# A nanobody against a Lar family restriction alleviation protein

Target, a Lar family restriction alleviation protein or one domain of it: MEELKKCPFCGGEARIKMERKNNVGWTIWCECKKCYAKAEGYCPSMQNADNALNSINTCKINTIEAWNRRWNK

Starting binder, a 119-residue nanobody: QVQLVESGGGLVQAGGSLRLSCAASGYISSIDSMGWYRQAPGKERELVAGIITFADFTYYADSVKGRFTISRDNAKNTVYLQMNSLKPEDTAVYYCAAVEFGYSLRYYWGQGTQVTVSS

Structure prediction before any mutation:
């Protein structure tokens, strides 16, 4: 799993967020702690407990990759 | 290496309650989930409950929803399982697990604590 790069806009530290959103359900995304710039959010499948860990893992990987791509563009 | 120490198991009558604790020590900066699994004699180990360490998210097996509650001490890597309305079917060895995320899930296990629910 890639490490989070610092924010490409302000150089601040990044973090993973996971929150329930009213219109979407659970969403995982990266954001800057300082300027609140965000990468694309991903929605894990919560159909059952056995599949939830795998889905959350995949979403975490995807949002980290989306966040880090901003440095490479 | 991560080390996990469970406590709180024992013998209890049906309808009773127990609280399990699991303390994690060692290298823990990469732990993405902590939780509980159980294994009854002659059966496969099964998920009971878990918590995601980087979020306020908990998950439960259907068989324990509404009866068991998982929680975490924010000050340390310790998780608790409050088990209420216990049934004989809950009798098992309960294992604490720590899960490292990556291209596959990596599990670290405790030694287990026996929970026995008498009718």
């Amino acid at each position: 799993m890639e490490e989070l790069k610092k924010c490409p806009f302000c150089g601040g530290e990044a973090r993973i967020k996971m929150e329930r959103k009213n219109n979407v359900g659970w969403t995982i995304w990266c954001e800057c702690k300082k300027c609140y710039a965000k990468a694309e959010g991903y929605c894990p499948s919560m159909q059952n407990a056995d599949n939830a860990l795998n889905s959350i893992n995949t979403c975490k990987i995807n949002t980290i990759e989306a966040w880090n791509r901003r440095w490479n563009k | 290496q991560v080390q996990l120490v469970e406590s709180g198991g024992g013998l209890v009558q049906a309808g009773g309650s127990l609280r399990l604790s699991c303390a994690a020590s060692g290298y823990i900066s990469s732990i993405d989930s902590m939780g509980w699994y159980r294994q009854a004699p002659g059966k496969e180990r099964e998920l009971v409950a878990g918590i995601i360490t980087f979020a306020d998210f908990t998950y439960y097996a259907d068989s324990v929803k509404g009866r068991f509650t998982i929680s975490r001490d924010n000050a340390k890597n310790t998780v608790y399982l409050q088990m209420n309305s216990l049934k004989p079917e809950d009798t098992a060895v309960y294992y604490c697990a720590a899960v490292e995320f990556g291209y596959s899930l990596r599990y670290y296990w405790g030694q287990g604590t026996q929970v026995t629910v008498s009718s």

The site centers on a helical stretch of the target, from Ala49 to Ile61. Beside it lie strand residues Ile16, Met18 and Trp26 and loop residues Met1 and Met46. Numbering runs sequentially along each chain, with no antibody scheme applied.

All structures and outcomes here are computed predictions, and none comes from an assay. Each variant is built on, and compared with, the best design so far, called the baseline.

## The three CDR loops

The first variant combines Asp32 to Ala in CDR1 with Val99 to Phe in CDR3. Asp32 forms a salt bridge with the target's Lys60, while Val99 only grazes the target's Leu53. The predicted result is a large impairment of binding. No reliable pose emerges, so there are no new contacts to read. Losing the charge pair could be responsible, as could crowding by the new ring, and this variant cannot separate the two.

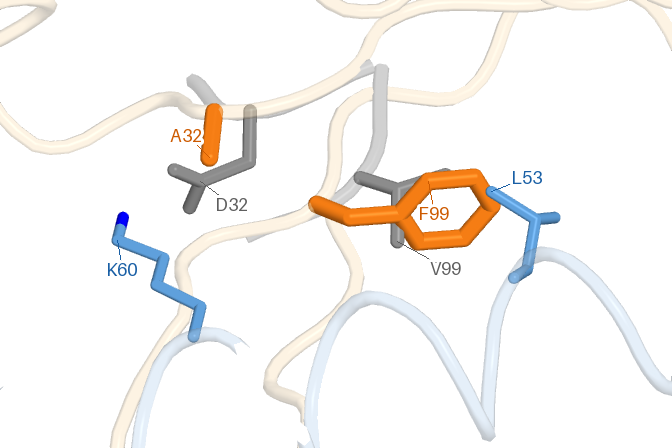
Asp32 to Ala and Val99 to Phe with the target's Leu53 and Lys60, showing old side chains in gray, new ones in orange and target residues in blue. Throughout, dashed lines are the polar contacts of just the one model drawn; a bond that most other predictions lack is treated as absent in the text.

Next come Phe57 to Asn in CDR2 and Gly102 to Ser in CDR3. Phe57 rests against the target's Met18, Trp26, Met46 and Ile56, and the backbone of Gly102 hydrogen bonds to the target's Asn57. With both mutations, the binder is expected to bind worse. Ser102 keeps the backbone bond. The binder's new asparagine touches Met18 and bonds to its backbone but misses the other three residues. The binder's Ala55 also leaves Met18, while its Tyr37, Tyr59 and Val99 gain contacts. A small amide is probably poor cover for a hydrophobic patch, though the serine may share the blame.

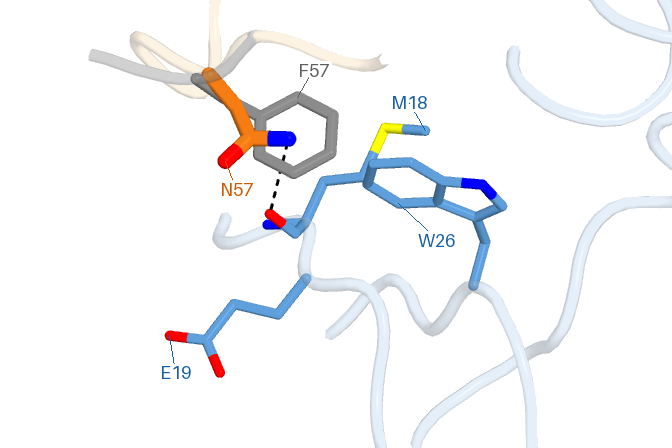
Phe57 to Asn with the target's Met18, Glu19 and Trp26, the old binder laid onto the new pose.

Gly102 to Met, made alone, puts a long, flexible side chain on the residue that bonds to the target's Asn57. The modelled interaction suffers. The hydrogen bond disappears, and the methionine only brushes the target's Met1, Asn57 and Ile61. Glycine may allow a close approach or a backbone shape that larger residues hinder.

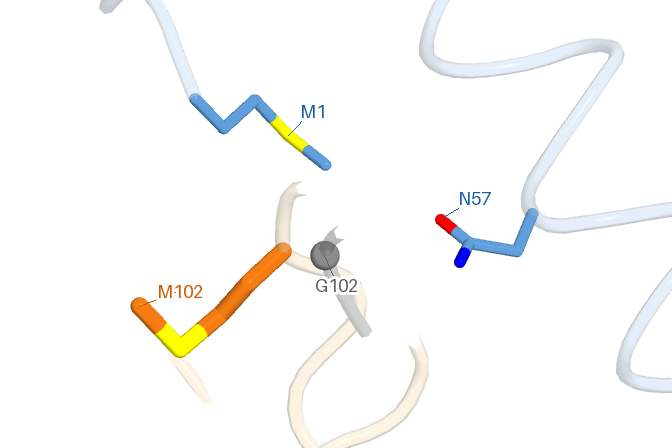
Gly102 to Met with the target's Met1 and Asn57.

Further along CDR3, Leu105 lies against the target's Leu53 and Asn57. Leu105 to Phe renders the binder more potent in the prediction. The ring keeps both contacts and adds the target's Asn54. Elsewhere, the binder's Leu47 reaches the target's Asp50, and its Tyr103 settles against Met1 and Ile61. A broad, flat side chain seems to cover this part of the helix more fully and may help seat its neighbors. The Phe105 variant becomes the baseline.

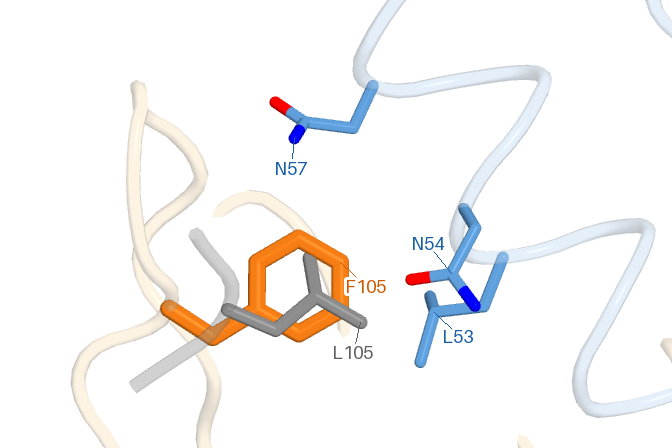
Leu105 to Phe with the target's Leu53, Asn54 and Asn57.

## CDR1 and the target's Lys60

Ser29 to Asp adds a negative charge at a CDR1 position that has no stable contact with the target. This variant is predicted to bind about as well as the baseline. The aspartate finds no lasting partner either, which probably explains why the charge matters so little. Ser29 stays.

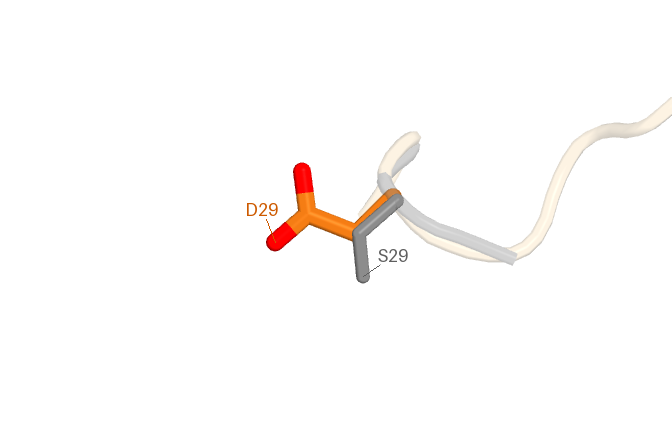
Ser29 to Asp, with no target residue near enough to be drawn.

Asp32 to Ile replaces the salt-bridge partner of the target's Lys60 with a branched hydrocarbon. The variant comes out far behind the baseline in predicted binding, and it has no dependable pose. Because this mutation is made alone, it shows that position 32 is sensitive in its own right. Neither isoleucine nor the earlier alanine can pair with a lysine, so the acid likely helps anchor the complex.

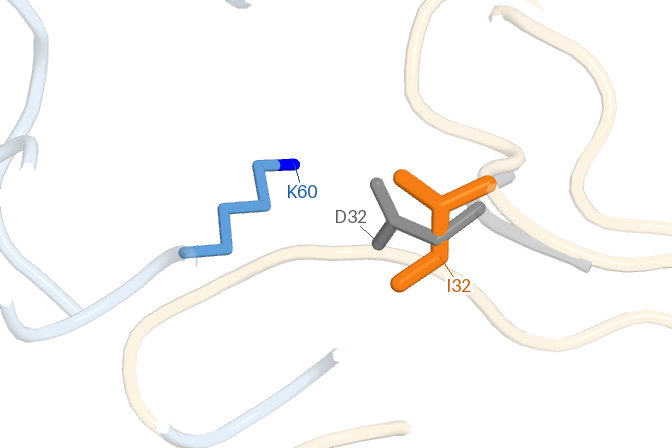
Asp32 to Ile with the target's Lys60, the variant laid onto the earlier design's pose.

## The CDR2 patch and the tip of CDR3

Phe57 to Leu keeps a hydrophobic side chain against the target's Met18, Trp26, Met46 and Ile56, but a smaller one. The computed effect is weaker binding. Leucine holds the first three contacts and loses Ile56, and the binder's Leu47 parts from the target's Asp50. Hydrophobicity alone appears insufficient here. Phenylalanine spans from the strands to the helix, which neither leucine nor asparagine manages.

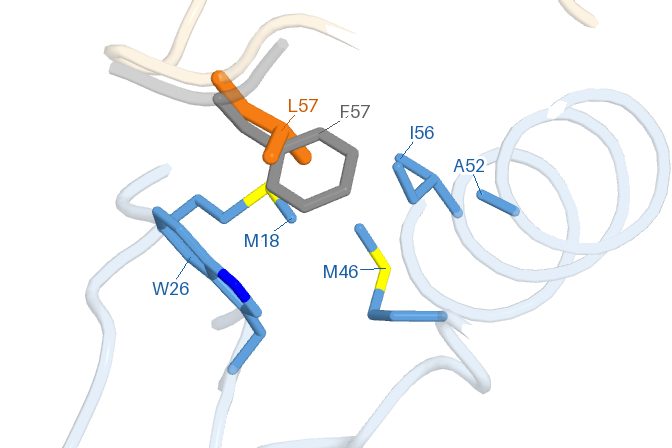
Phe57 to Leu with the target's Met18, Trp26, Met46, Ala52 and Ile56.

Gly102 to Glu and Tyr103 to Asp place two acids side by side in CDR3. In the baseline, Gly102 bonds to the target's Asn57, while Tyr103 lies against Met1 and Ile61 and hydrogen bonds to Glu65. With this pair, the binder is expected to bind far worse. No credible pose is found. The acids may be repelled by the target's Glu65, or the loss of glycine may be enough by itself.

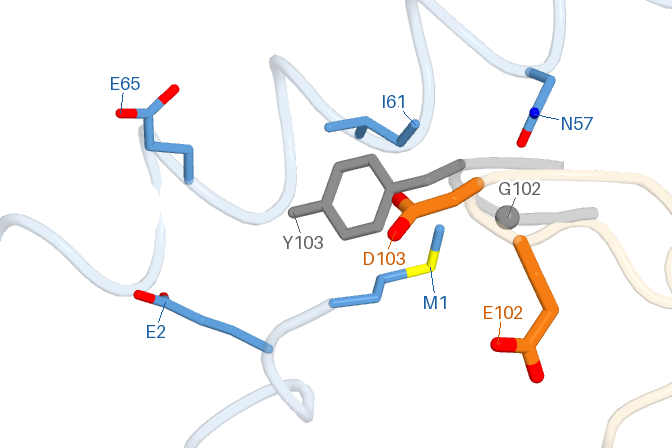
Gly102 to Glu and Tyr103 to Asp with the target's Met1, Glu2, Asn57, Ile61 and Glu65.

Phe105 to Asn swaps the ring covering the target's Leu53, Asn54 and Asn57 for a small polar group. The predicted interaction suffers. The new side chain hydrogen bonds to the target's Asn57 but gives up the ring's packing, and the binder's Asp32 presses closer to Lys60. One exposed hydrogen bond apparently does not repay the lost surface. At position 105, covering the helix seems to count most.

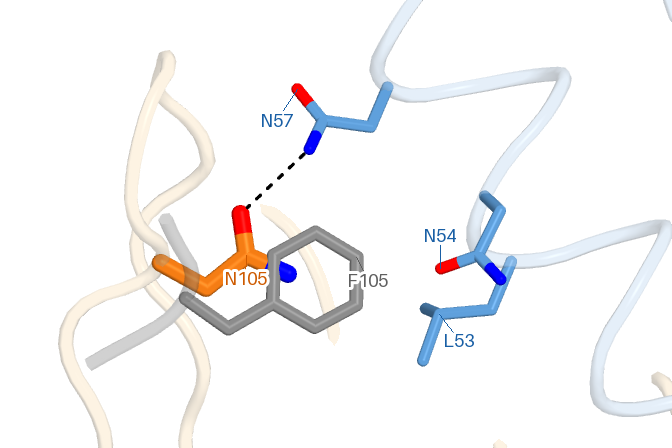
Phe105 to Asn with the target's Leu53, Asn54 and Asn57.

Gly102 to His brings a polar ring to the position whose backbone bonds to the target's Asn57. It renders the binder much less potent in the prediction. The bond survives, but the binder's Phe101 loses the target's Ile56, and its Leu47 loses Asp50. Keeping the hydrogen bond is therefore not enough. As with methionine, a side chain here probably disturbs how the loop sits against the helix.

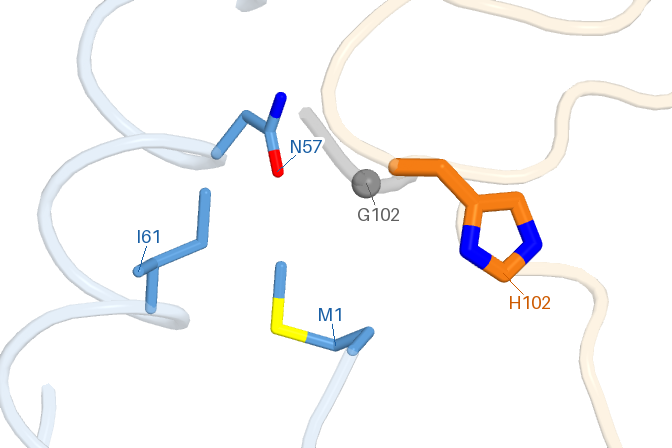
Gly102 to His with the target's Met1, Asn57 and Ile61.

Tyr103 to Ser removes the ring that contacts the target's Met1, Ile61 and Glu65. The variant is computed to bind about as well as the baseline. Serine makes no consistent contact, while the binder's Phe54 picks up the target's Ile56. The tyrosine's contacts lie at the edge of the site and seem to contribute little, or else the gain in CDR2 offsets their loss. The baseline keeps Tyr103.

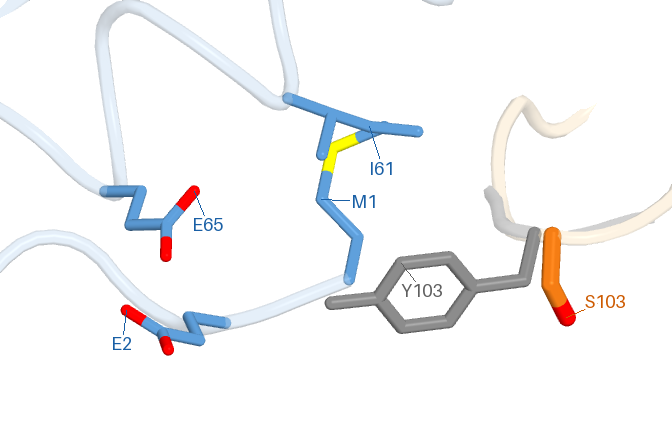
Tyr103 to Ser with the target's Met1, Glu2, Ile61 and Glu65.

Gly102 to His is now paired with Tyr103 to Pro, changing both the residue bonded to the target's Asn57 and its neighbor against Met1, Ile61 and Glu65. In predicted binding, this variant falls far behind the baseline. It yields no trustworthy pose. Histidine alone is already very costly, so the proline's own effect is unclear, beyond failing to rescue it.

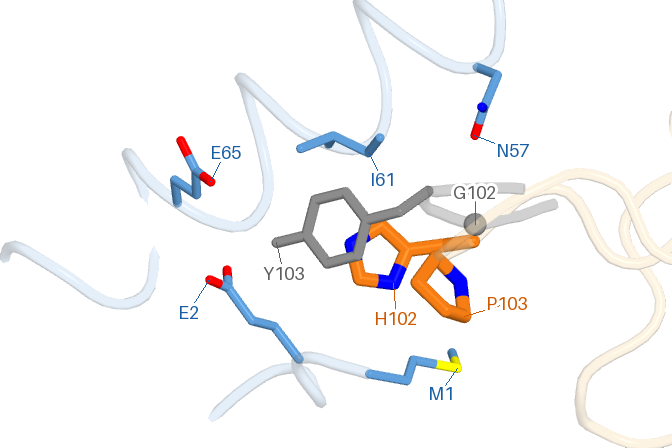
Gly102 to His and Tyr103 to Pro with the target's Met1, Glu2, Asn57, Ile61 and Glu65.

## The CDR2 aromatics and the flanks of CDR3

Two CDR2 rings are enlarged together by Phe54 to Trp and Tyr59 to Trp. Phe54 touches the target's Ile16, Met18 and Lys60, and Tyr59 touches Ala49 and Leu53. What follows is a predicted impairment of binding. Both tryptophans keep the old contacts, and Trp54 adds the target's Ile28 and Ile56. However, the binder's Leu47 loses Asp50, and its Tyr103 loses the bond to Glu65. The extra bulk may shift the binder slightly, but the contacts do not clearly explain the decline or single out either mutation.

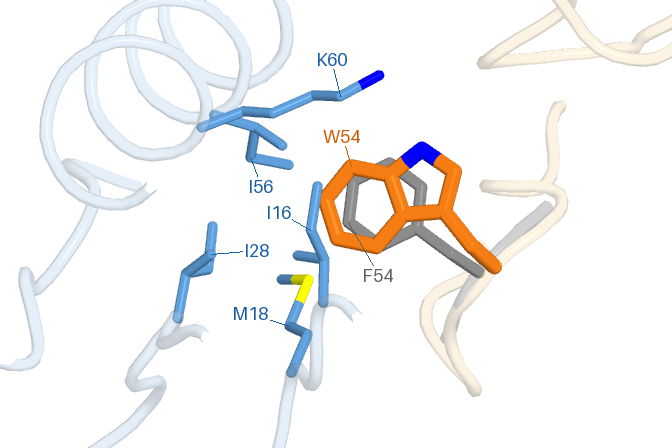
Phe54 to Trp with the target's Ile16, Met18, Ile28, Ile56 and Lys60.

Tyr59 to Phe removes only the hydroxyl from the ring on the target's Ala49 and Leu53. With this mutation, the binder is expected to bind about equally well. Both contacts persist, suggesting that the ring does the work against these nonpolar residues. Tyr59 is retained.

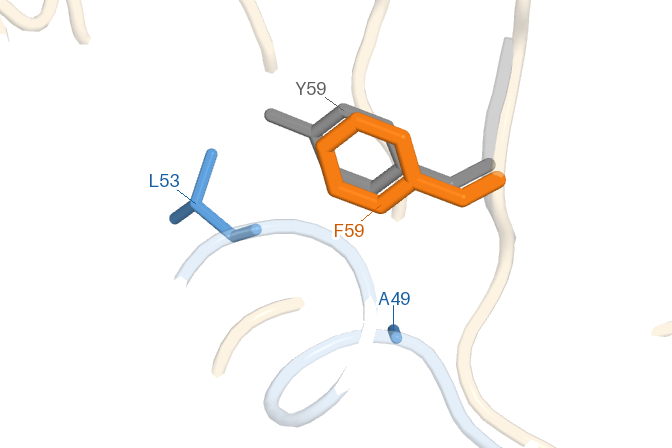
Tyr59 to Phe with the target's Ala49 and Leu53.

Tyr59 to Arg and Phe101 to Glu turn two rings into charged side chains. Tyr59 covers the target's Ala49 and Leu53, and Phe101, in CDR3, covers Leu53, Ile56 and Asn57. The modelled interaction suffers severely, and no convincing pose remains. Burying charges against this largely hydrophobic helix face is likely to be expensive, although the cost of each mutation is unknown.

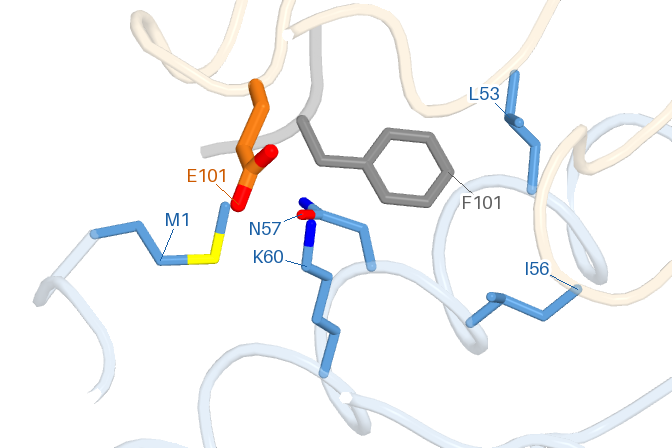
Phe101 to Glu with the target's Met1, Leu53, Ile56, Asn57 and Lys60, the variant laid onto the earlier design's pose.

Phe57 to Trp and Phe101 to Ile keep both positions hydrophobic but change their shapes. Phe57 fills the patch around the target's Met18 and Trp26, Phe101 lies along the helix, and both touch Ile56. The pair renders the binder far less potent in the prediction. No pose can be assigned with confidence. Tryptophan may be too large, isoleucine too short, or both.

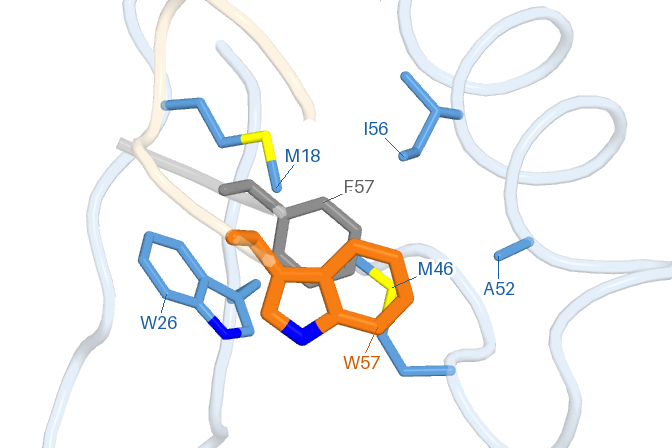
Phe57 to Trp with the target's Met18, Trp26, Met46, Ala52 and Ile56.

Val99 to Ile and Ser104 to Pro alter two CDR3 residues that have no persistent target contact in the baseline. This variant is predicted to bind better. Ile99 just reaches the target's Leu53, and Pro104 makes no lasting contact. The binder's Tyr103 gains a hydrogen bond to the target's Thr58 while leaving Met1 and Glu65, and its Phe105 lets go of Asn54. These shifts do not obviously account for the gain. Proline may stiffen the loop in a useful shape, or isoleucine may improve local packing, but neither is tested alone. Both mutations are carried forward.

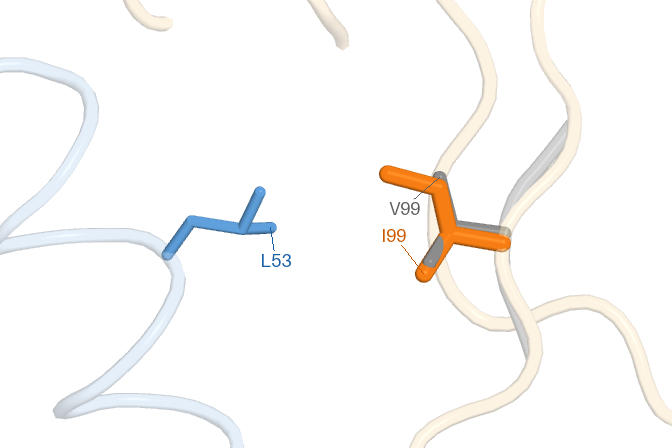
Val99 to Ile with the target's Leu53.

## The resulting complex

The best design carries Val99 to Ile, Ser104 to Pro and Leu105 to Phe, all in CDR3. It is predicted to bind far better than the starting nanobody, with moderate confidence in the modelled interface.

Final binder: QVQLVESGGGLVQAGGSLRLSCAASGYISSIDSMGWYRQAPGKERELVAGIITFADFTYYADSVKGRFTISRDNAKNTVYLQMNSLKPEDTAVYYCAAIEFGYPFRYYWGQGTQVTVSS

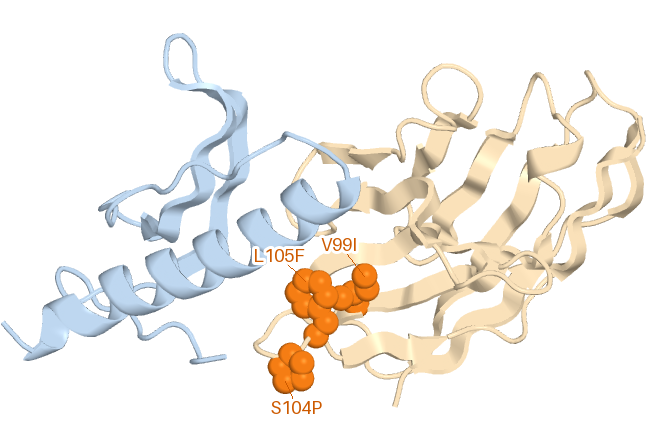
The whole final complex, with the target in pale blue, the binder in pale orange and side chains that differ from the start as orange spheres.

## What this target wants

The predictions favor aromatic cover for the target's hydrophobic surface. The binder's Phe57 spans from Met18 and Trp26 to Ile56, and its Phe105 outperforms leucine and asparagine against Leu53 and Asn57. Position 59 accepts tyrosine or phenylalanine. Phe54 and Phe101 look worth keeping, though each is changed only alongside another mutation. The binder's Leu47, Ile52 and Ala55 complete the packing and remain untested.

They also favor two polar anchors on the binder: Asp32 paired with the target's Lys60, and Gly102 with its backbone bonded to the target's Asn57. Ile99 and Pro104 are favored as a pair, while binder positions 29 and 103 each tolerate a substitution.

The modelled outcomes argue against adding a side chain at 102, removing the acid at 32, shrinking the rings at 57 or 105, placing charges on the hydrophobic helix face, or enlarging the rings at 54 and 59 together.